Scientist: The target is poly(3-hydroxybutyrate) depolymerase from Rhodocyclales, possibly one domain of it: MSDIVITRKHTLGLRKARAAAERVAADLQARFDLVYTWSDSNSLVFDRPGVAGQLALARHEVALTVRLGLFYRPFRAALEDEIHAYFDREFAG

The starting nanobody, numbered sequentially, is: QVQLVESGGGSVQAGGSLRLSCAASGSTSLIATRGWFRQAPGKEREGVAALLVVNGTPYYANSVKGRFTVSLDNAKNTVYLQMNSLKPEDTALYYCAAIVGVLDPDGRIKLKTYWGQGTQVTVSA

Here is the predicted structure of the unmutated complex.
Amino acid sequence: MSDIVITRKHTLGLRKARAAAERVAADLQARFDLVYTWSDSNSLVFDRPGVAGQLALARHEVALTVRLGLFYRPFRAALEDEIHAYFDREFAG
Amino acid sequence: QVQLVESGGGSVQAGGSLRLSCAASGSTSLIATRGWFRQAPGKEREGVAALLVVNGTPYYANSVKGRFTVSLDNAKNTVYLQMNSLKPEDTALYYCAAIVGVLDPDGRIKLKTYWGQGTQVTVSA
């Protein structure tokens, strides 16, 4: 069961959506130490001790799921708020 | 910068008890969460117990609830893991961990996790 589930519509198209997703992932890595990799051309995976997640892209939609371990559950609200802010900036158009 | 040093590991028969200690030094006033992970051979590192420093709220993995207790001695900057009713499946390298919250220049929170070197716990049947 995921602790954070965020879905947003977008009109960027996949090329721009991939670039936006990578900017979001880079910000999450820098701020929360969430290491990411592309698992395929439209999916990012976040995996470190205590946190696992996936960001999936479609032509008109982006979806993020994150599971938080014991150490990071107290920060769920803060992390979720930051992700919403990143998505608002990168996927608003 | 935070340094974490674990101690208290060892070998014990099933049903026994051990107490792990983790002393923190350095910039410890910003530590938000302290606790323990473990890693058994061939498995991923998993969270065992965590304690929210501001109010002392503990969190436990389901596999250890009722058997393990995490606690904090603020005067010594030391977190403890009391492990009772130990089972062979508790055999692992136990890592102490701490999450520090810092503000960047924008005033937004960053989280940084510090790890100890680990202490071995071995539980024989």

All structures and binding effects here are computed, not measured.

Binder R34, in CDR1, only grazes target F71. Might the R34M variant be expected to bind more poorly?

Colleague: No, binding should be similar. Methionine also just brushes the ring, which probably leaves the chemistry here with little influence. The baseline keeps R34.

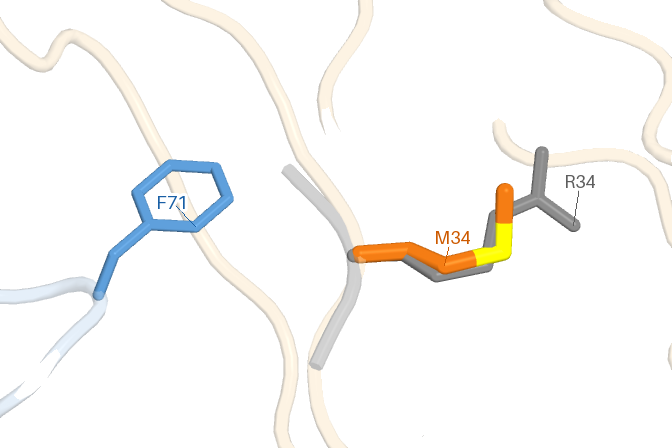
R34M near target F71, with the old side chain gray, the new one orange and target residues blue. Here and below, any dashes link polar atoms that lie close in one sampled model; the text follows the consensus of the predictions, so the two can differ.

Scientist: Binder I99, in CDR3, rests against target F71, Y72 and F75. If we make I99L, do we lose predicted affinity?

Colleague: No, we gain it. Leucine touches the same aromatic rings and is similarly hydrophobic, but it branches farther from the backbone, which may fit them better. I99L enters the baseline.

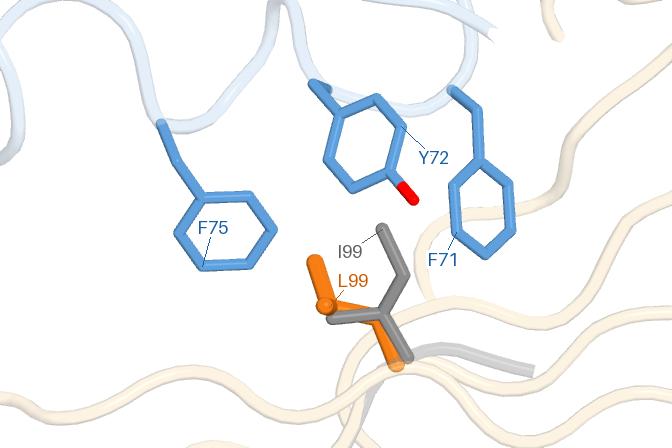
I99L with target F71, Y72 and F75.

Scientist: In CDR3, binder R108 forms a salt bridge with target E82, hydrogen-bonds to Y86 and touches R31, though it lies near the positive charges of R31 and R89. Is R108K expected to enhance or reduce affinity?

Colleague: It's expected to reduce it. Lysine touches target R31 and E82 and has a backbone hydrogen bond with R31, but the salt bridge and the Y86 bond disappear. Arginine's longer reach and broader charged group seem to matter, so it stays.

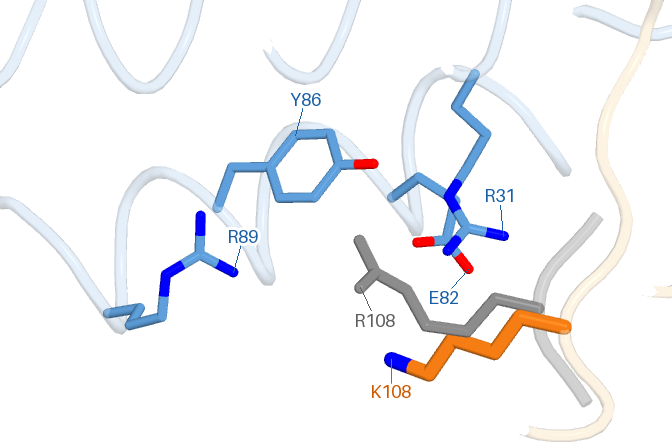
R108K with target R31, E82, Y86 and R89.

Scientist: Binder A97, in CDR3, touches target F71. Is predicted binding gained or reduced with A97V?

Colleague: Reduced. Valine still meets F71, but binder L99 loses contact with that ring. Despite new contacts elsewhere, the extra bulk probably disturbs the fit, and we keep alanine.

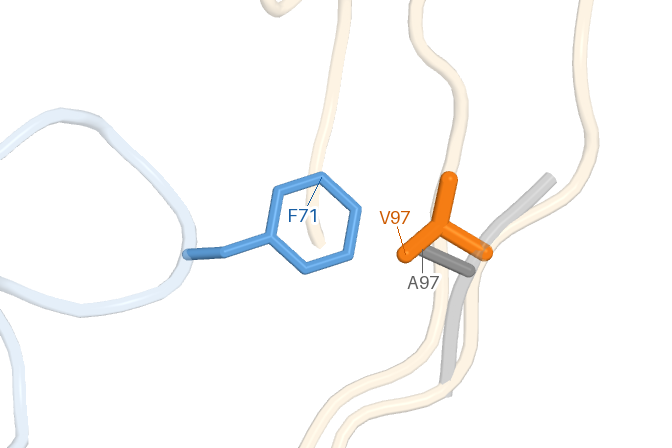
A97V with target F71.

Scientist: Binder T113, also in CDR3, hydrogen-bonds to target R48 and Y72. In your view, is T113E a gain or a loss for binding?

Colleague: A large predicted loss, so it's dropped. The complex has no reliable modelled arrangement, leaving no contacts to interpret. Although target R48 is positive, a charge beside the aromatic rings may be costly to bury.

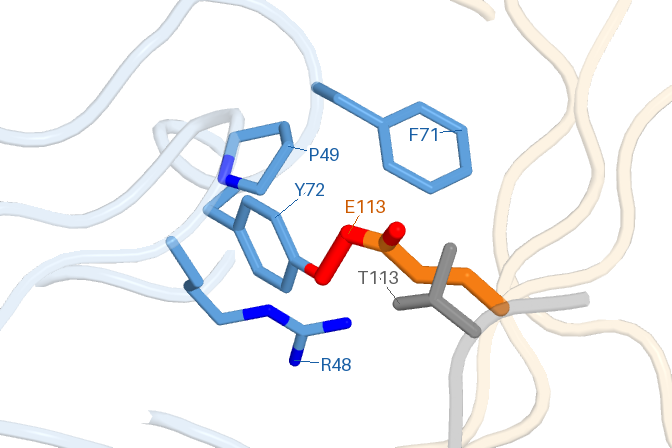
T113E with target R48, P49, F71 and Y72.

Scientist: Binder A50, in CDR2, lies against target F71. Might A50Y be expected to weaken binding?

Colleague: Yes, poorer binding is expected. Tyrosine touches target L70 and F71 and hydrogen-bonds to the L70 backbone, while binder I109 reaches target F75. Those additions don't explain the decline, though the ring may be too bulky. Alanine stays.

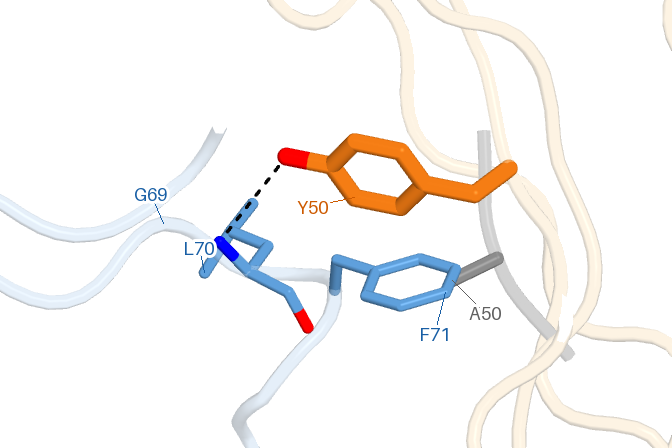
A50Y with target G69, L70 and F71.

Scientist: Binder K110, in CDR3, leans on target R31. Does K110L cost us affinity?

Colleague: Yes, predicted affinity falls. Leucine still touches R31, but binder R108 loses its close fit against that residue, and binder T113 loses its hydrogen bond to target R48. Lysine may help position the loop, and we retain it.

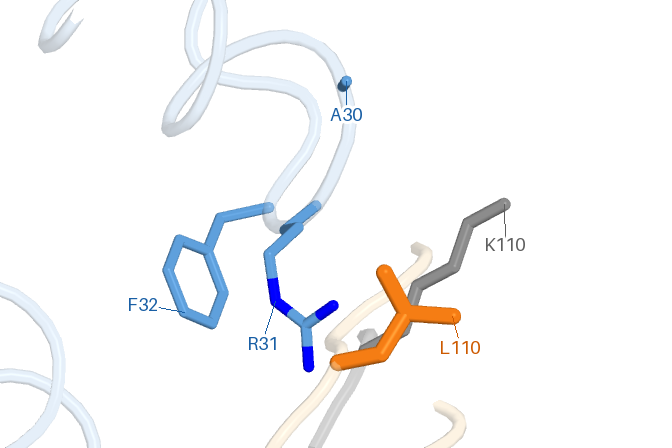
K110L with target A30, R31 and F32.

Scientist: Back to binder T113 and its hydrogen bonds with target R48 and Y72. Is T113M expected to be affinity-enhancing or affinity-reducing?

Colleague: It's expected to be enhancing. Methionine gives up those bonds and settles against target F71 and Y72. Binder F37, A50 and L111 also gain contacts, with target G50, L70 and Y72 respectively. A flexible, nonpolar side chain apparently suits this aromatic surface. T113M joins the baseline.

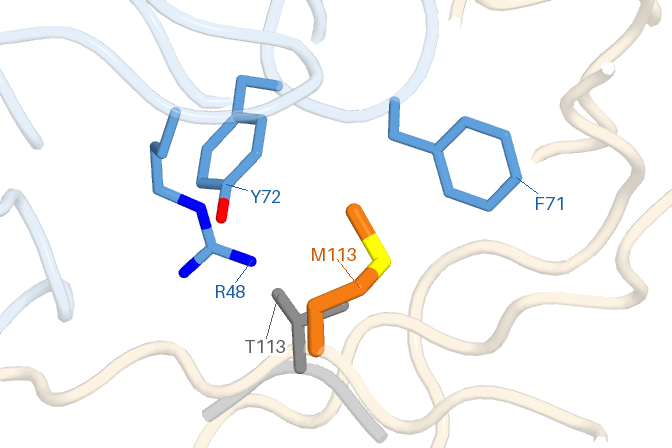
T113M with target R48, F71 and Y72.

Scientist: Binder T33, in CDR1, contacts target F71. Is binding gained or reduced with T33V?

Colleague: Gained, in the predictions. Valine touches both F71 and target F75. Replacing the hydroxyl with a methyl keeps roughly the same shape and likely gives those rings a better hydrophobic partner. We carry T33V forward.

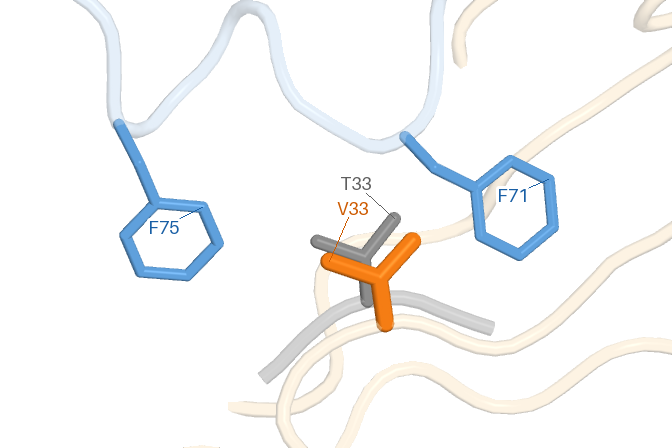
T33V with target F71 and F75.

Scientist: Binder R34 still only skims target F71. With V33 beside it, is R34M a gain or a loss?

Colleague: Seemingly neither; the prediction is a wash. Methionine again makes only marginal contact with the ring, so the baseline is unchanged.

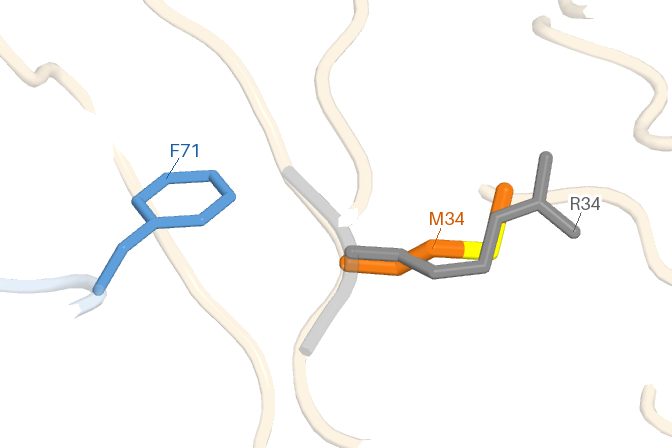
R34M with target F71.

Scientist: Binder K112, in CDR3, makes faint contact with target D33. Might the K112R variant be expected to bind more poorly?

Colleague: No, it should bind about as well. Arginine sits against D33 and hydrogen-bonds to the backbone of target A30, while binder Y59 meets target L70. These contacts bring no clear benefit, and lysine stays.

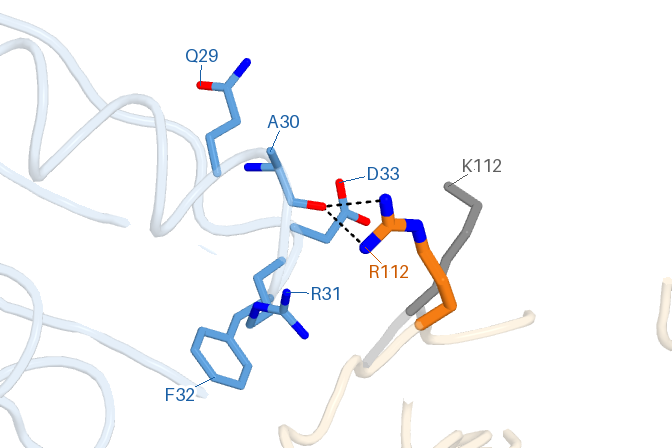
K112R with target Q29, A30, R31, F32 and D33.

Scientist: Returning to binder A97, against target F71: if we make A97L, do we lose affinity?

Colleague: Yes, it's predicted to fall. Leucine reaches target P49 as well as F71, and new contacts include a salt bridge from binder R45 to target D47. But binder L99 loses F71, just as with valine, and binder F37 loses target G50. This position seems short of room, so we keep alanine.

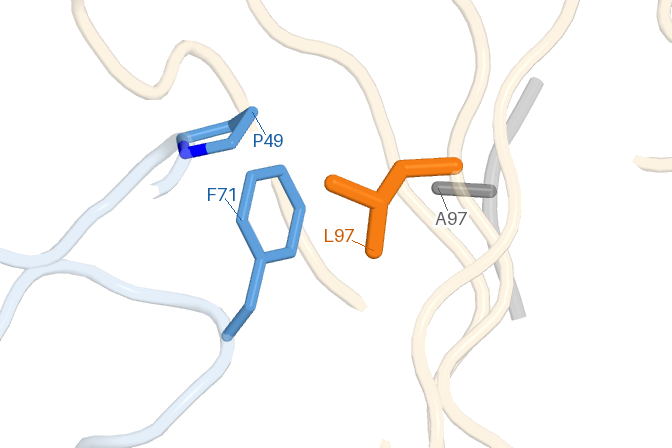
A97L with target P49 and F71.

Scientist: Binder L111, in CDR3, nestles against target F32, Y72 and F75, and its backbone hydrogen-bonds to that of target R31. What is expected of L111V, enhanced or reduced affinity?

Colleague: Reduced affinity is expected. Valine keeps the backbone bond and the F32 and F75 contacts but misses Y72. It's probably too short to fill the space, and leucine remains.

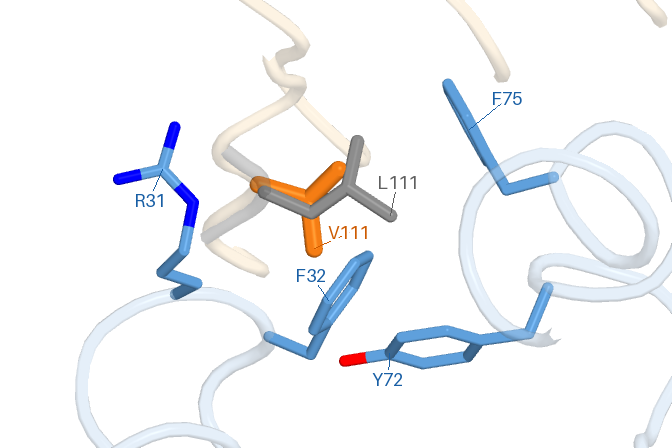
L111V with target R31, F32, Y72 and F75.

Scientist: Binder A98, in CDR3, hardly reaches target F71. Is binding gained or reduced with A98P?

Colleague: Sharply reduced, by prediction. Proline makes no consistent target contact, and the contacts gained elsewhere don't account for the drop. Its rigid ring and missing amide hydrogen may distort the base of CDR3. We keep A98.

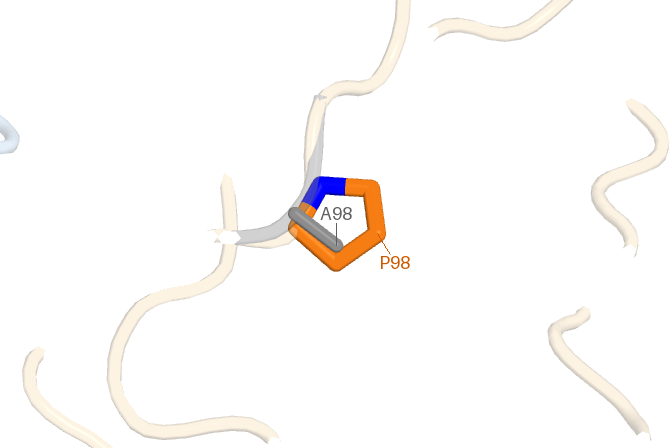
Close-up of A98P, with no target residue near enough to be drawn.

Scientist: Consider binder L111 again, with its backbone bond to target R31 and its aromatic neighbors. Is L111P a gain or a loss?

Colleague: Seemingly a severe loss, and the computed placement of the binder is uncertain. Proline can't donate a backbone hydrogen bond and has less reach than leucine, so it may undermine both interactions. We leave it out.

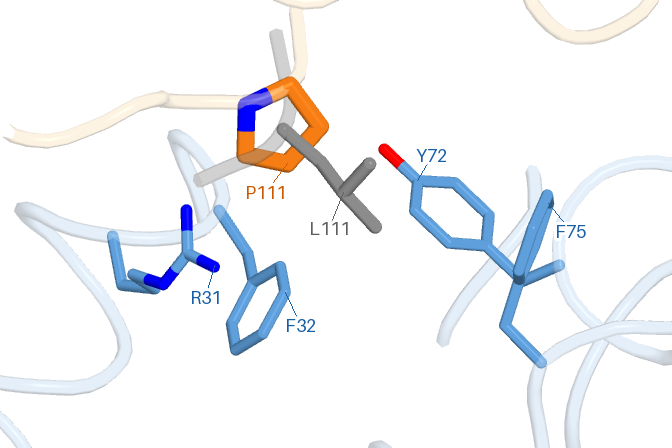
L111P with target R31, F32, Y72 and F75.

Scientist: Binder M113 lies along target F71 and Y72. Might the M113F variant be expected to bind more poorly?

Colleague: Yes, weaker binding is expected. Phenylalanine keeps both contacts, touches target R48 and adds a backbone hydrogen bond with target D33. The contacts don't explain the loss, but a rigid ring may fit less easily than methionine. M113 stays.

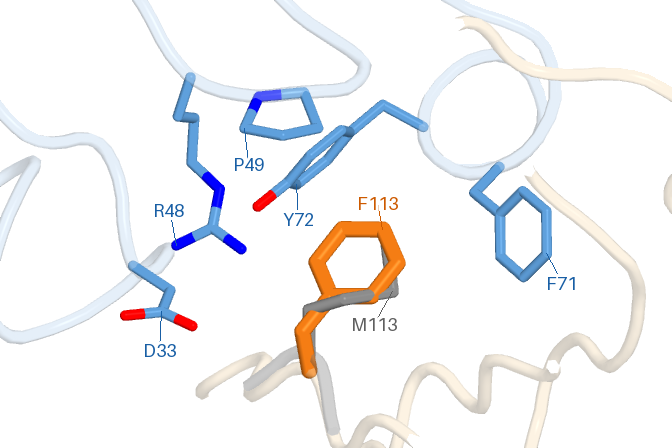
M113F with target D33, R48, P49, F71 and Y72.

Scientist: Which design comes out best overall?

Colleague: The one carrying T33V, I99L and T113M, predicted to bind far better than the start, with a confidently modelled interface: QVQLVESGGGSVQAGGSLRLSCAASGSTSLIAVRGWFRQAPGKEREGVAALLVVNGTPYYANSVKGRFTVSLDNAKNTVYLQMNSLKPEDTALYYCAALVGVLDPDGRIKLKMYWGQGTQVTVSA

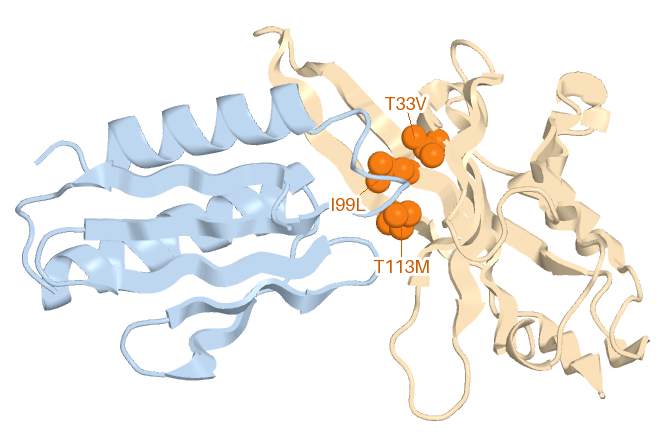
The final complex, with the target pale blue, the binder pale orange and side chains that differ from the start as orange spheres.

Scientist: What does this target want from a binder?

Colleague: The predictions favor covering target F71, Y72 and F75 with medium-sized, nonpolar side chains: valine at binder 33, leucine at 99 and 111, and methionine at 113. Binder L111 also meets target F32 and pairs with the R31 backbone. Around target R31, they favor keeping binder K110 and R108, the latter bridging to target E82. Binder 34 and 112 tolerate the mutations tried.

They favor small alanines at binder 50 and 97, and argue against proline at 98 or 111, a shorter side chain at 111, and glutamate or phenylalanine at 113. Fit seems to count for more than added contacts.